Researcher: The surface this binder covers runs from a few strands, across a loop, onto a helical face. It belongs to a HicB family antitoxin of a type II toxin-antitoxin system from Ignavibacteriota. The binder is an antibody Fv, numbered sequentially along each chain.

Target: MKKEYLIIVEKGKNNLSAYVPDLPGCIATAATEKELLKLMEEGIEIHISDMRQRGYRIPSPKTKGFKIETAA

Starting heavy and light chains: VH: QVQLQQSGAELVKPGASVKLSCKASGYTFTRFLMNWVRQRPEQGLEWIGWIFPRNGQTQYNEKFKGKATLTTDTSSSTAYMQLSRLTSEDSAVYFCARGTIIQGLDYWGQGTLVTVSA VL: DIVMTQSPATLSVTPGDRVSLSCRASQSVRKFLHWYQQKSHESPRLLIKYATTLESGIPSRFSGSGSGSDFTLSINSVEPEDVGVYYCQNTVALSPTFGAGTKLELK

The two are predicted to dock like this:
């Protein structure tokens, strides 16, 4: 069954960082968004694989993001 | 210019507790994990745990559960580790280190020596 | 937990030698493997991140290779300043662990 985890991307002074609200500790930084998303995909996979190997229940993706337009 | 400044050496008696600090500067404190690492005399590095300052989530090495407690104060960009019920086996240098799960521990504090002596 | 096994425990070298340090994981860590150098009386310093990426400011004589469970740190021409202990670490989030270290010393 395919699962989709939300990632939160933040811009720093000279780089980008991301974390996964539903997967504690799954964090990366990169200079570009393309590099960051690749690292996060790999990080999510190894994070879940480690939980599975330890017999932990895999957290469901329960965080959603919305964008709300406001008056400019 | 990232710096992790740790509190000074501690000399304590068996059974006591100690709270070590690690003050971060030069980066956004809430964007990285803060890790703690123990190094006993002439021995290797032991990972104790990490805390994510953004939300207070922690992960501990099972060996240190009940021994170490990790907290942060985001307003002062400071991480803390309390070590309880100290014994001579807890005498060591304790490092804080910033990092991410994917990219390792890129900046380290100078270490805090804890000596447990009767 | 993932056990990280480093070999050799001690490596005696002459300046100019090409050396390789081994790190093996008890199960795949893919590329979530990092190398650190600790000189006497100093904090560890990150050398190689994500198995193969040289950290900024680290001399190009250092390189990392491997993926999965077998990893190597190479120094293509050892200098006297490279004396110290080298640690590998996996960073699988639930239980990051270090190897026991390889001591690099001069003959």
């Amino acid at each position: 069954m395919k699962k989709e985890y939300l990632i939160i991307v933040e811009k720093g002074k000279n780089n980008l960082s991301a974390y996964v609200p539903d997967l504690p500790g799954c964090i990366a930084t990169a200079a570009t968004e393309k590099e960051l998303l690749k690292l996060m995909e790999e990080g999510i996979e190894i994070h879940i694989s480690d939980m599975r190997q330890r017999g932990y229940r895999i957290p469901s993706p329960k965080t959603k993001g919305f964008k709300i337009e406001t008056a400019a | 210019q990232v710096q992790l400044q740790q509190s000074g050496a501690e000399l304590v008696k068996p059974g006591a507790s100690v709270k070590l600090s690690c003050k971060a500067s030069g980066y956004t404190f809430t964007r990285f994990l803060m890790n703690w690492v123990r190094q006993r005399p002439e021995q290797g590095l032991e990972w104790i745990g990490w805390i994510f300052p953004r939300n207070g989530q922690t992960q501990y090495n099972e060996k240190f559960k009940g021994k170490a407690t990790l907290t942060t104060d985001t307003s002062s960009s400071t991480a803390y580790m309390q070590l309880s019920r100290l014994t001579s086996e807890d005498s060591a240098v304790y490092f804080c280190a910033r990092g991410t799960i994917i990219q390792g521990l890129d900046y380290w504090g100078q270490g805090t020596l804890v000596t447990v002596s009767a | 937990d993932i056990v990280m096994t480093q070999s050799p425990a001690t490596l005696s070298v002459t300046p100019g030698d090409r050396v390789s340090l081994s790190c093996r994981a008890s199960q795949s860590v893919r590329k979530f493997l990092h190398w650190y150098q600790q000189k006497s009386h100093e904090s560890p310093r990150l050398l190689i991140k994500y198995a193969t990426t040289l950290e900024s400011g680290i001399p190009s004589r250092f390189s990392g290779s491997g993926s999965g469970s077998d990893f190597t740190l190479s120094i293509n021409s050892v200098e006297p300043e490279d004396v110290g202990v080298y640690y590998c670490q996996n960073t699988v989030a639930l239980s990051p662990t270090f190897g026991a270290g390889t001591k690099l010393e001069l003959k």

Modeller: Every structure and binding effect we discuss is a prediction, and none is a measurement. The heavy chain mainly covers the strands and loop, including target Y19, P24, G25, I27 and T29. The light chain lies along the helix, where target L39, I46 and M51 offer nonpolar surface among charged residues. Our incumbent, the best design so far, begins as the starting Fv.

Researcher: Is the variant with heavy F52→D and light A93→P worse at binding the target than the incumbent?

Modeller: No, it is predicted to be better, and both mutations carry forward. Light A93 has no stable contact, whereas proline rests against target H47. Heavy F52 lies against target Y19 and I27, while aspartate only grazes I27. Proline may add nonpolar contact and stiffen its loop, but the pairing prevents crediting either mutation.

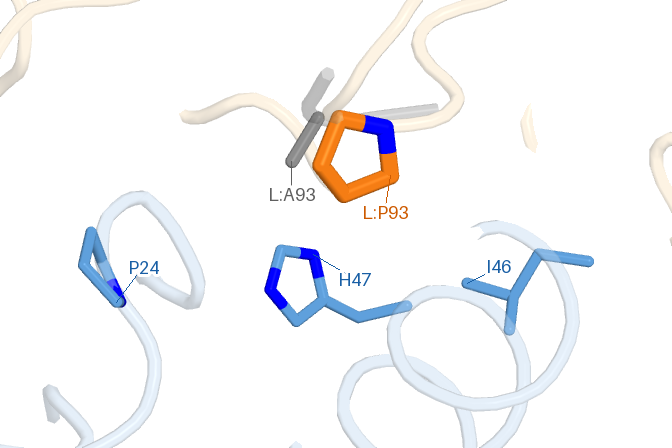
Light A93→P near target P24, I46 and H47, with the old side chain gray, the new one orange and target residues blue. Each close-up shows one of several predicted models, with close polar atoms joined by dashes; the description keeps to bonds found in a majority of the models.

Researcher: What happens to binding with light P93→W and light S95→R?

Modeller: It likely goes down, so the incumbent stays. Light position 93 trades target H47 for D50. Light S95 hydrogen-bonds to target R54, whereas arginine presses a like charge against it, which may be repulsive. The heavy chain also loses contacts with target P24, I27 and A28.

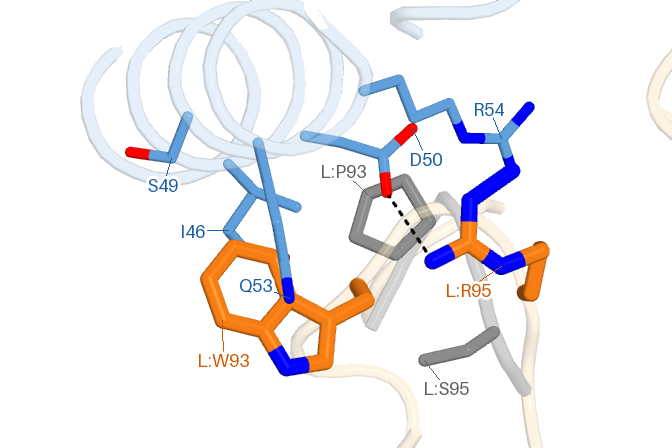
Light P93→W and S95→R near target I46, D50 and R54, with the old binder overlaid on the new pose.

Researcher: Do heavy F32→K and heavy R54→P improve complementarity at the interface?

Modeller: No, predicted binding worsens greatly. Heavy R54 forms a salt bridge with target E10 and leans on Y19, and proline does neither. Heavy F32 sits against target T29, while lysine only skims I27 and T29. Either loss could weaken the hold on the strands.

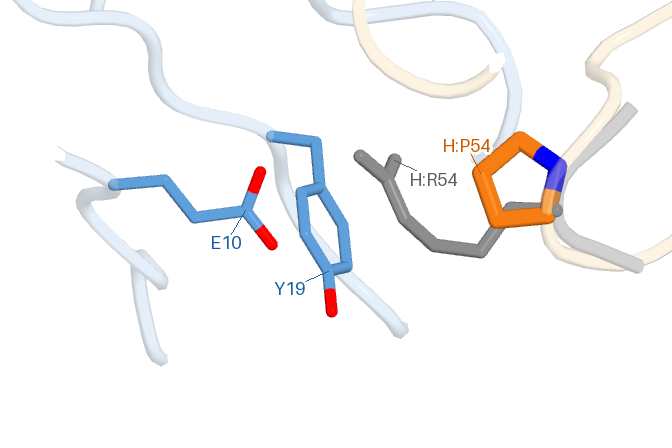
Heavy R54→P beside target E10 and Y19.

Researcher: I'm tempted to drop heavy Q57→Y from the panel. Would that mean missing a better binder?

Modeller: Yes, keep it; it is predicted to bind better and becomes the incumbent. Both side chains meet target P24, but an aromatic face plausibly suits the proline ring better. Heavy R31 gains a salt bridge to target E10, and heavy D52 a hydrogen bond to the target G25 backbone. In exchange, heavy R31, W50 and T100 let go of target N15, P24 and A28, respectively.

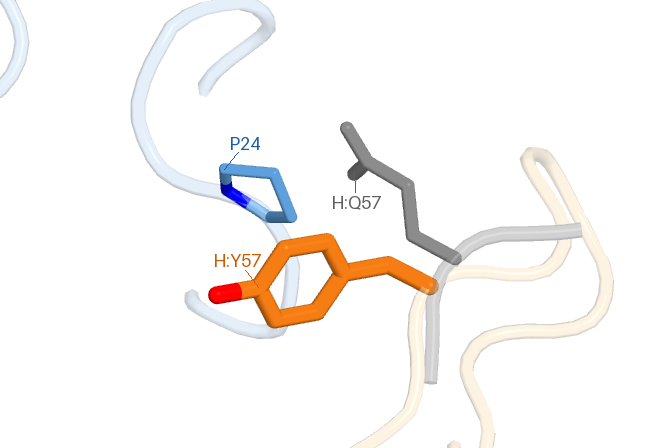
Heavy Q57→Y beside target P24.

Researcher: Say whether heavy Q103→A with light S95→W hurts or helps binding.

Modeller: It hurts, in the prediction. Heavy Q103 hydrogen-bonds to target T29, including its backbone, and alanine has no polar side chain to do so. Light S95 now only brushes target D50 and R54, while tryptophan lies against R54. The lost hydrogen bonds may outweigh that gain, though the tryptophan could also be at fault.

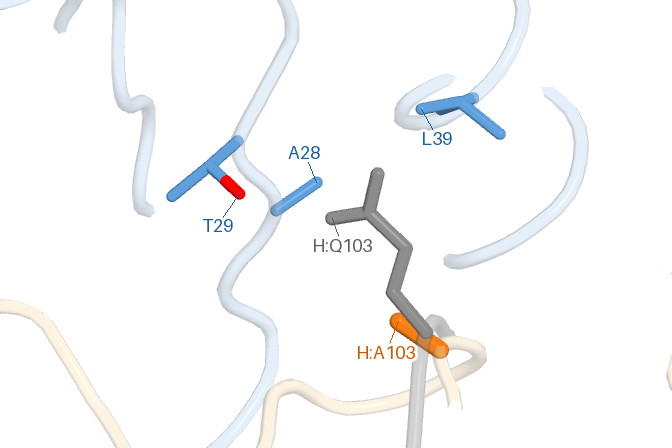
Heavy Q103→A near target A28, T29 and L39.

Researcher: Does heavy L33→F sacrifice binding strength?

Modeller: Yes, a great deal of predicted strength. Both residues touch target G25 and I27, but heavy R31 loses its salt bridge to target E10, heavy D52 its bond to target G25, and heavy I102 its contact with target G43. I infer that the larger, rigid ring fits poorly against the loop and disturbs its neighbours.

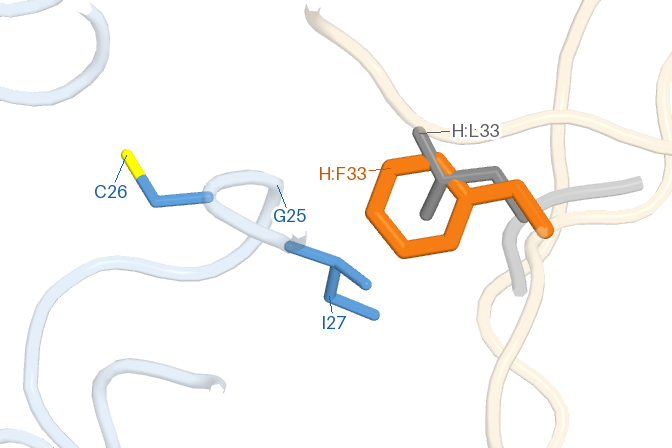
Heavy L33→F beside target G25, C26 and I27.

Researcher: Is the variant with heavy D52→P and heavy R54→Y a worse binder than the incumbent?

Modeller: Yes, it is modelled as worse. Proline gives up the aspartate's hydrogen bond to the target G25 backbone. Tyrosine keeps contact with target Y19 and reaches I27, but cannot replace the salt bridge to E10. Extra packing apparently fails to repay the polar losses.

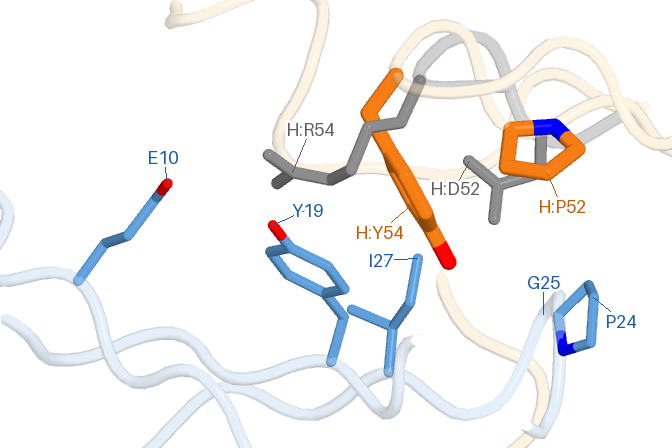
Heavy D52→P and R54→Y near target E10, Y19, G25 and I27.

Researcher: What happens to binding in the heavy R54→D variant?

Modeller: It likely goes down sharply. The salt bridge to target E10 disappears, and the short aspartate scarcely reaches Y19. This mutation comes alone, so it isolates the position: arginine probably suits it by offering both positive charge for the glutamate and length to lie along the ring.

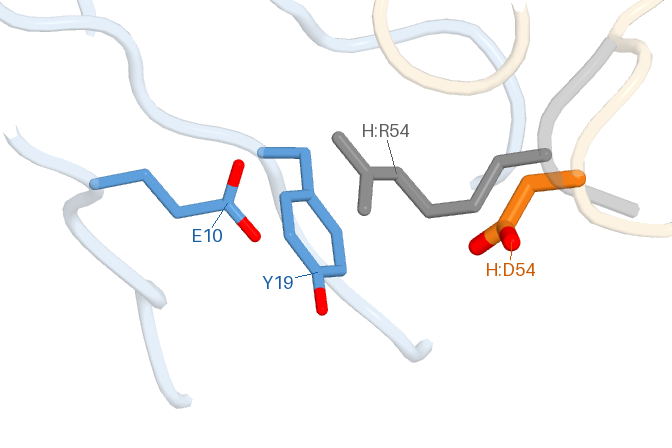
Heavy R54→D beside target E10 and Y19.

Researcher: Does light S95→D improve complementarity with the target?

Modeller: No, computed binding is about unchanged, so serine stays. An acid near target R54 might seem attractive, but both serine and aspartate make only glancing contact with target D50 and R54, and no salt bridge forms.

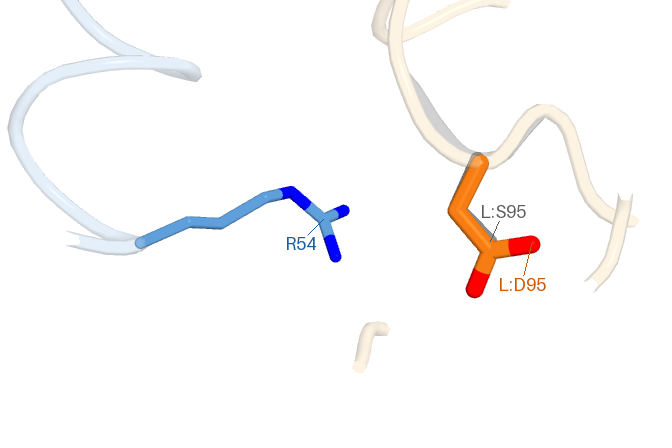
Light S95→D near target R54.

Researcher: Would dropping the variant with heavy I102→S and light V92→I mean missing a better binder?

Modeller: Yes, it is expected to bind better, and both mutations join the incumbent. Serine keeps the contacts with target A28 and L39, gives up G43, and hydrogen-bonds to the T29 backbone. Light I92 retains valine's contact with target D50 and adds I46. Heavy I101 also gains a backbone-to-backbone hydrogen bond with target I27, while heavy R31 swaps target E10 for N15 and heavy D52 releases target G25. A closer fit along the strand may help, as may the longer reach onto the helix; their shares are unknown.

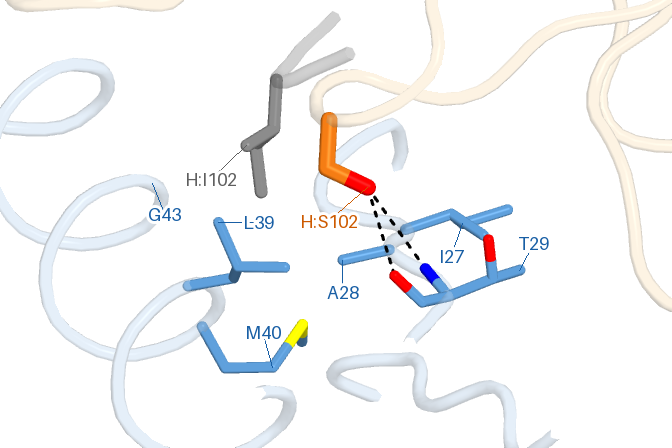
Heavy I102→S among target I27, A28, T29, L39 and G43.

Researcher: Say whether light F32→N hurts or helps binding.

Modeller: The prediction is that it hurts. Phenylalanine spans target E42, G43 and I46, whereas asparagine just grazes I46. Glycine leaves room on a helix surface, which a broad nonpolar ring probably covers better than a small amide.

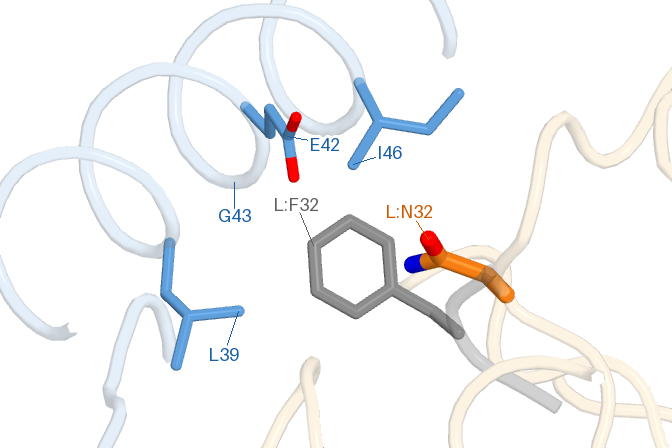
Light F32→N near target L39, E42, G43 and I46.

Researcher: Does light R30→W sacrifice binding strength?

Modeller: No, predicted strength is roughly preserved, and the incumbent keeps arginine. Its salt bridge to target E45 gives way to a ring lying across target E42, E45 and I46. The added packing seems to offset the lost charge pair.

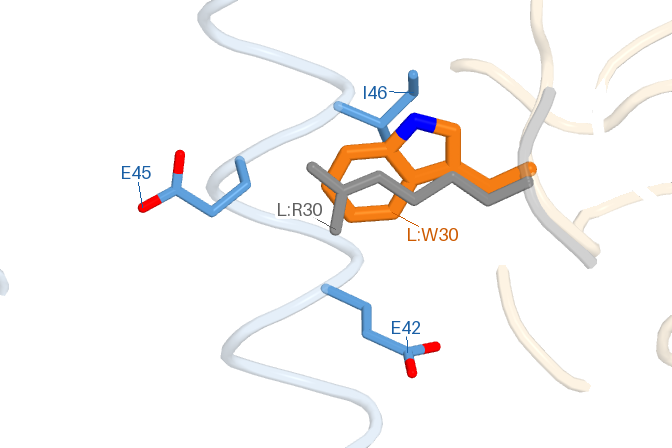
Light R30→W beside target E42, E45 and I46.

Researcher: Is the variant with heavy F32→R and light P93→L worse at binding than the incumbent?

Modeller: Yes, it is predicted to be far worse. Arginine keeps the contact with target T29, but leucine leaves proline's place against target G25 and H47 for D50. The whole binder shifts, and heavy R31 exchanges target N15 and S17 for E10 and the K11 backbone. Losing the proline may unseat the binder, though the heavy mutation could contribute.

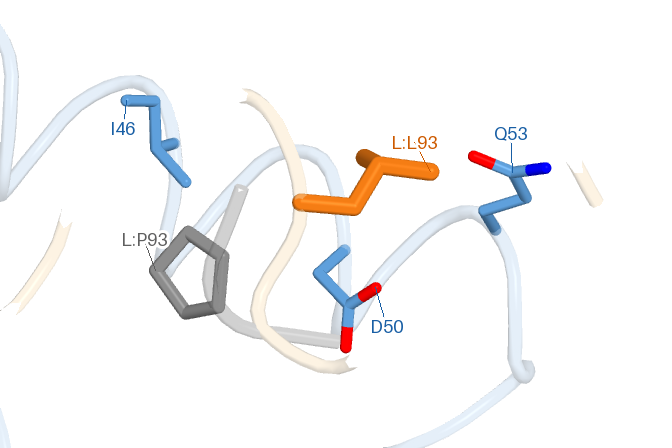
Light P93→L near target I46, D50 and Q53, with the old binder overlaid on the new pose.

Researcher: What happens to binding with heavy R31→I and heavy I101→L?

Modeller: It likely stays put, and neither is adopted. Heavy position 31 loses its hydrogen bonds to target N15 and S17. At heavy position 101, packing moves from target A28 and G43 to C26 and I27, while the backbone bond to I27 survives. Either the arginine's bonds matter little or leucine compensates.

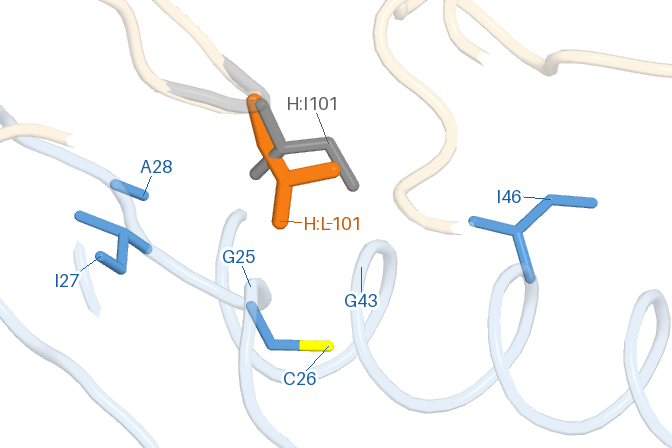
Heavy I101→L among target C26, I27, A28 and G43.

Researcher: Does heavy Y57→F improve complementarity at the interface?

Modeller: No, modelled binding is essentially unchanged, so tyrosine stays. Both rings rest on target P24, suggesting that the aromatic face matters and the hydroxyl adds little.

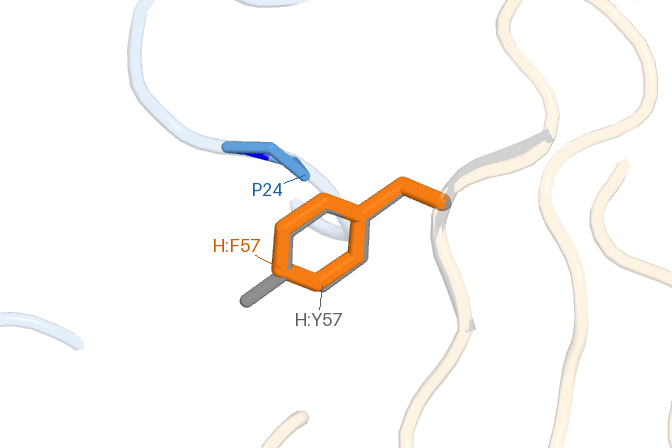
Heavy Y57→F beside target P24.

Researcher: I'm tempted to drop light Y50→D with light L94→M. Would I miss a better binder?

Modeller: No, drop it; predicted binding declines. Light Y50 covers target L39 and hydrogen-bonds to E42, while aspartate hardly reaches L39 and loses the bond. At light position 94, methionine keeps target M51, R54 and Y56 but trades H47 for D50. A new salt bridge from light K31 to target E42 apparently cannot make up the difference.

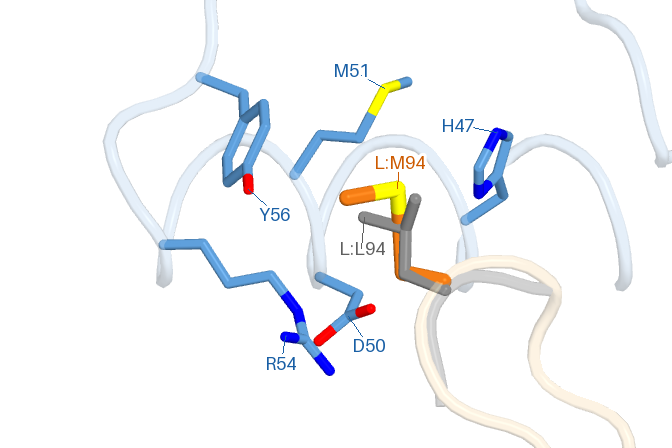
Light L94→M among target H47, D50, M51, R54 and Y56.

Researcher: Say whether light F32→Y with light S95→P hurts or helps binding.

Modeller: It is predicted to hurt badly. Tyrosine keeps target I46 and hydrogen-bonds to E42, but loses phenylalanine's packing against E42 and G43. Proline loses serine's faint contact with target R54. The binder shifts, and heavy R31 parts from target N15 and S17. Either the added hydroxyl or proline's backbone constraint might drive that movement.

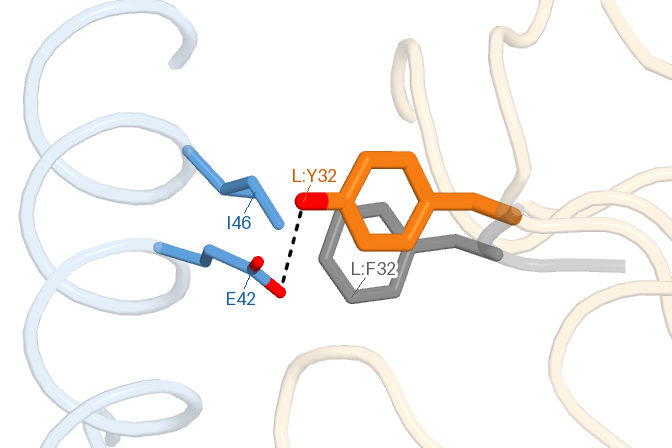
Light F32→Y near target E42 and I46, with the old binder overlaid on the new pose.

Researcher: Which design is best overall?

Modeller: The one carrying heavy F52→D, Q57→Y and I102→S with light V92→I and A93→P. Its predicted binding is far better than the starting design's, and its interface is modelled with confidence.

Final heavy and light chains: VH: QVQLQQSGAELVKPGASVKLSCKASGYTFTRFLMNWVRQRPEQGLEWIGWIDPRNGYTQYNEKFKGKATLTTDTSSSTAYMQLSRLTSEDSAVYFCARGTISQGLDYWGQGTLVTVSA VL: DIVMTQSPATLSVTPGDRVSLSCRASQSVRKFLHWYQQKSHESPRLLIKYATTLESGIPSRFSGSGSGSDFTLSINSVEPEDVGVYYCQNTIPLSPTFGAGTKLELK

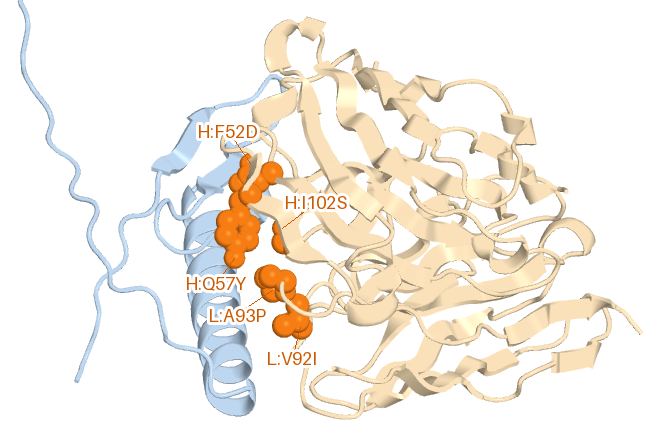
The final complex, with the target pale blue, the binder pale orange and side chains that differ from the start as orange spheres.

Researcher: So what does this target want from a binder?

Modeller: On the strands and loop, the predictions favor a long, positive side chain at heavy 54 for target E10 and Y19, leucine at heavy 33 against target G25 and I27, and an aromatic ring at heavy 57 over target P24. They also favor hydrogen bonds from heavy 101 to 103 onto the backbone of target I27 and T29, though that evidence comes from paired mutations.

On the helix, they favor phenylalanine at light 32 over target E42, G43 and I46. Paired mutations also point to light Y50 for target L39 and E42, and to nonpolar light I92, P93 and L94 around target I46, H47 and M51. Light 30 accepts either arginine or tryptophan.

The predictions argue most clearly against an acid at heavy 54, a bulky ring at heavy 33 and a small polar residue at light 32. Replacing heavy F32 or light P93, or putting a large residue or proline at light 95, also looks risky, although none of those changes is seen alone.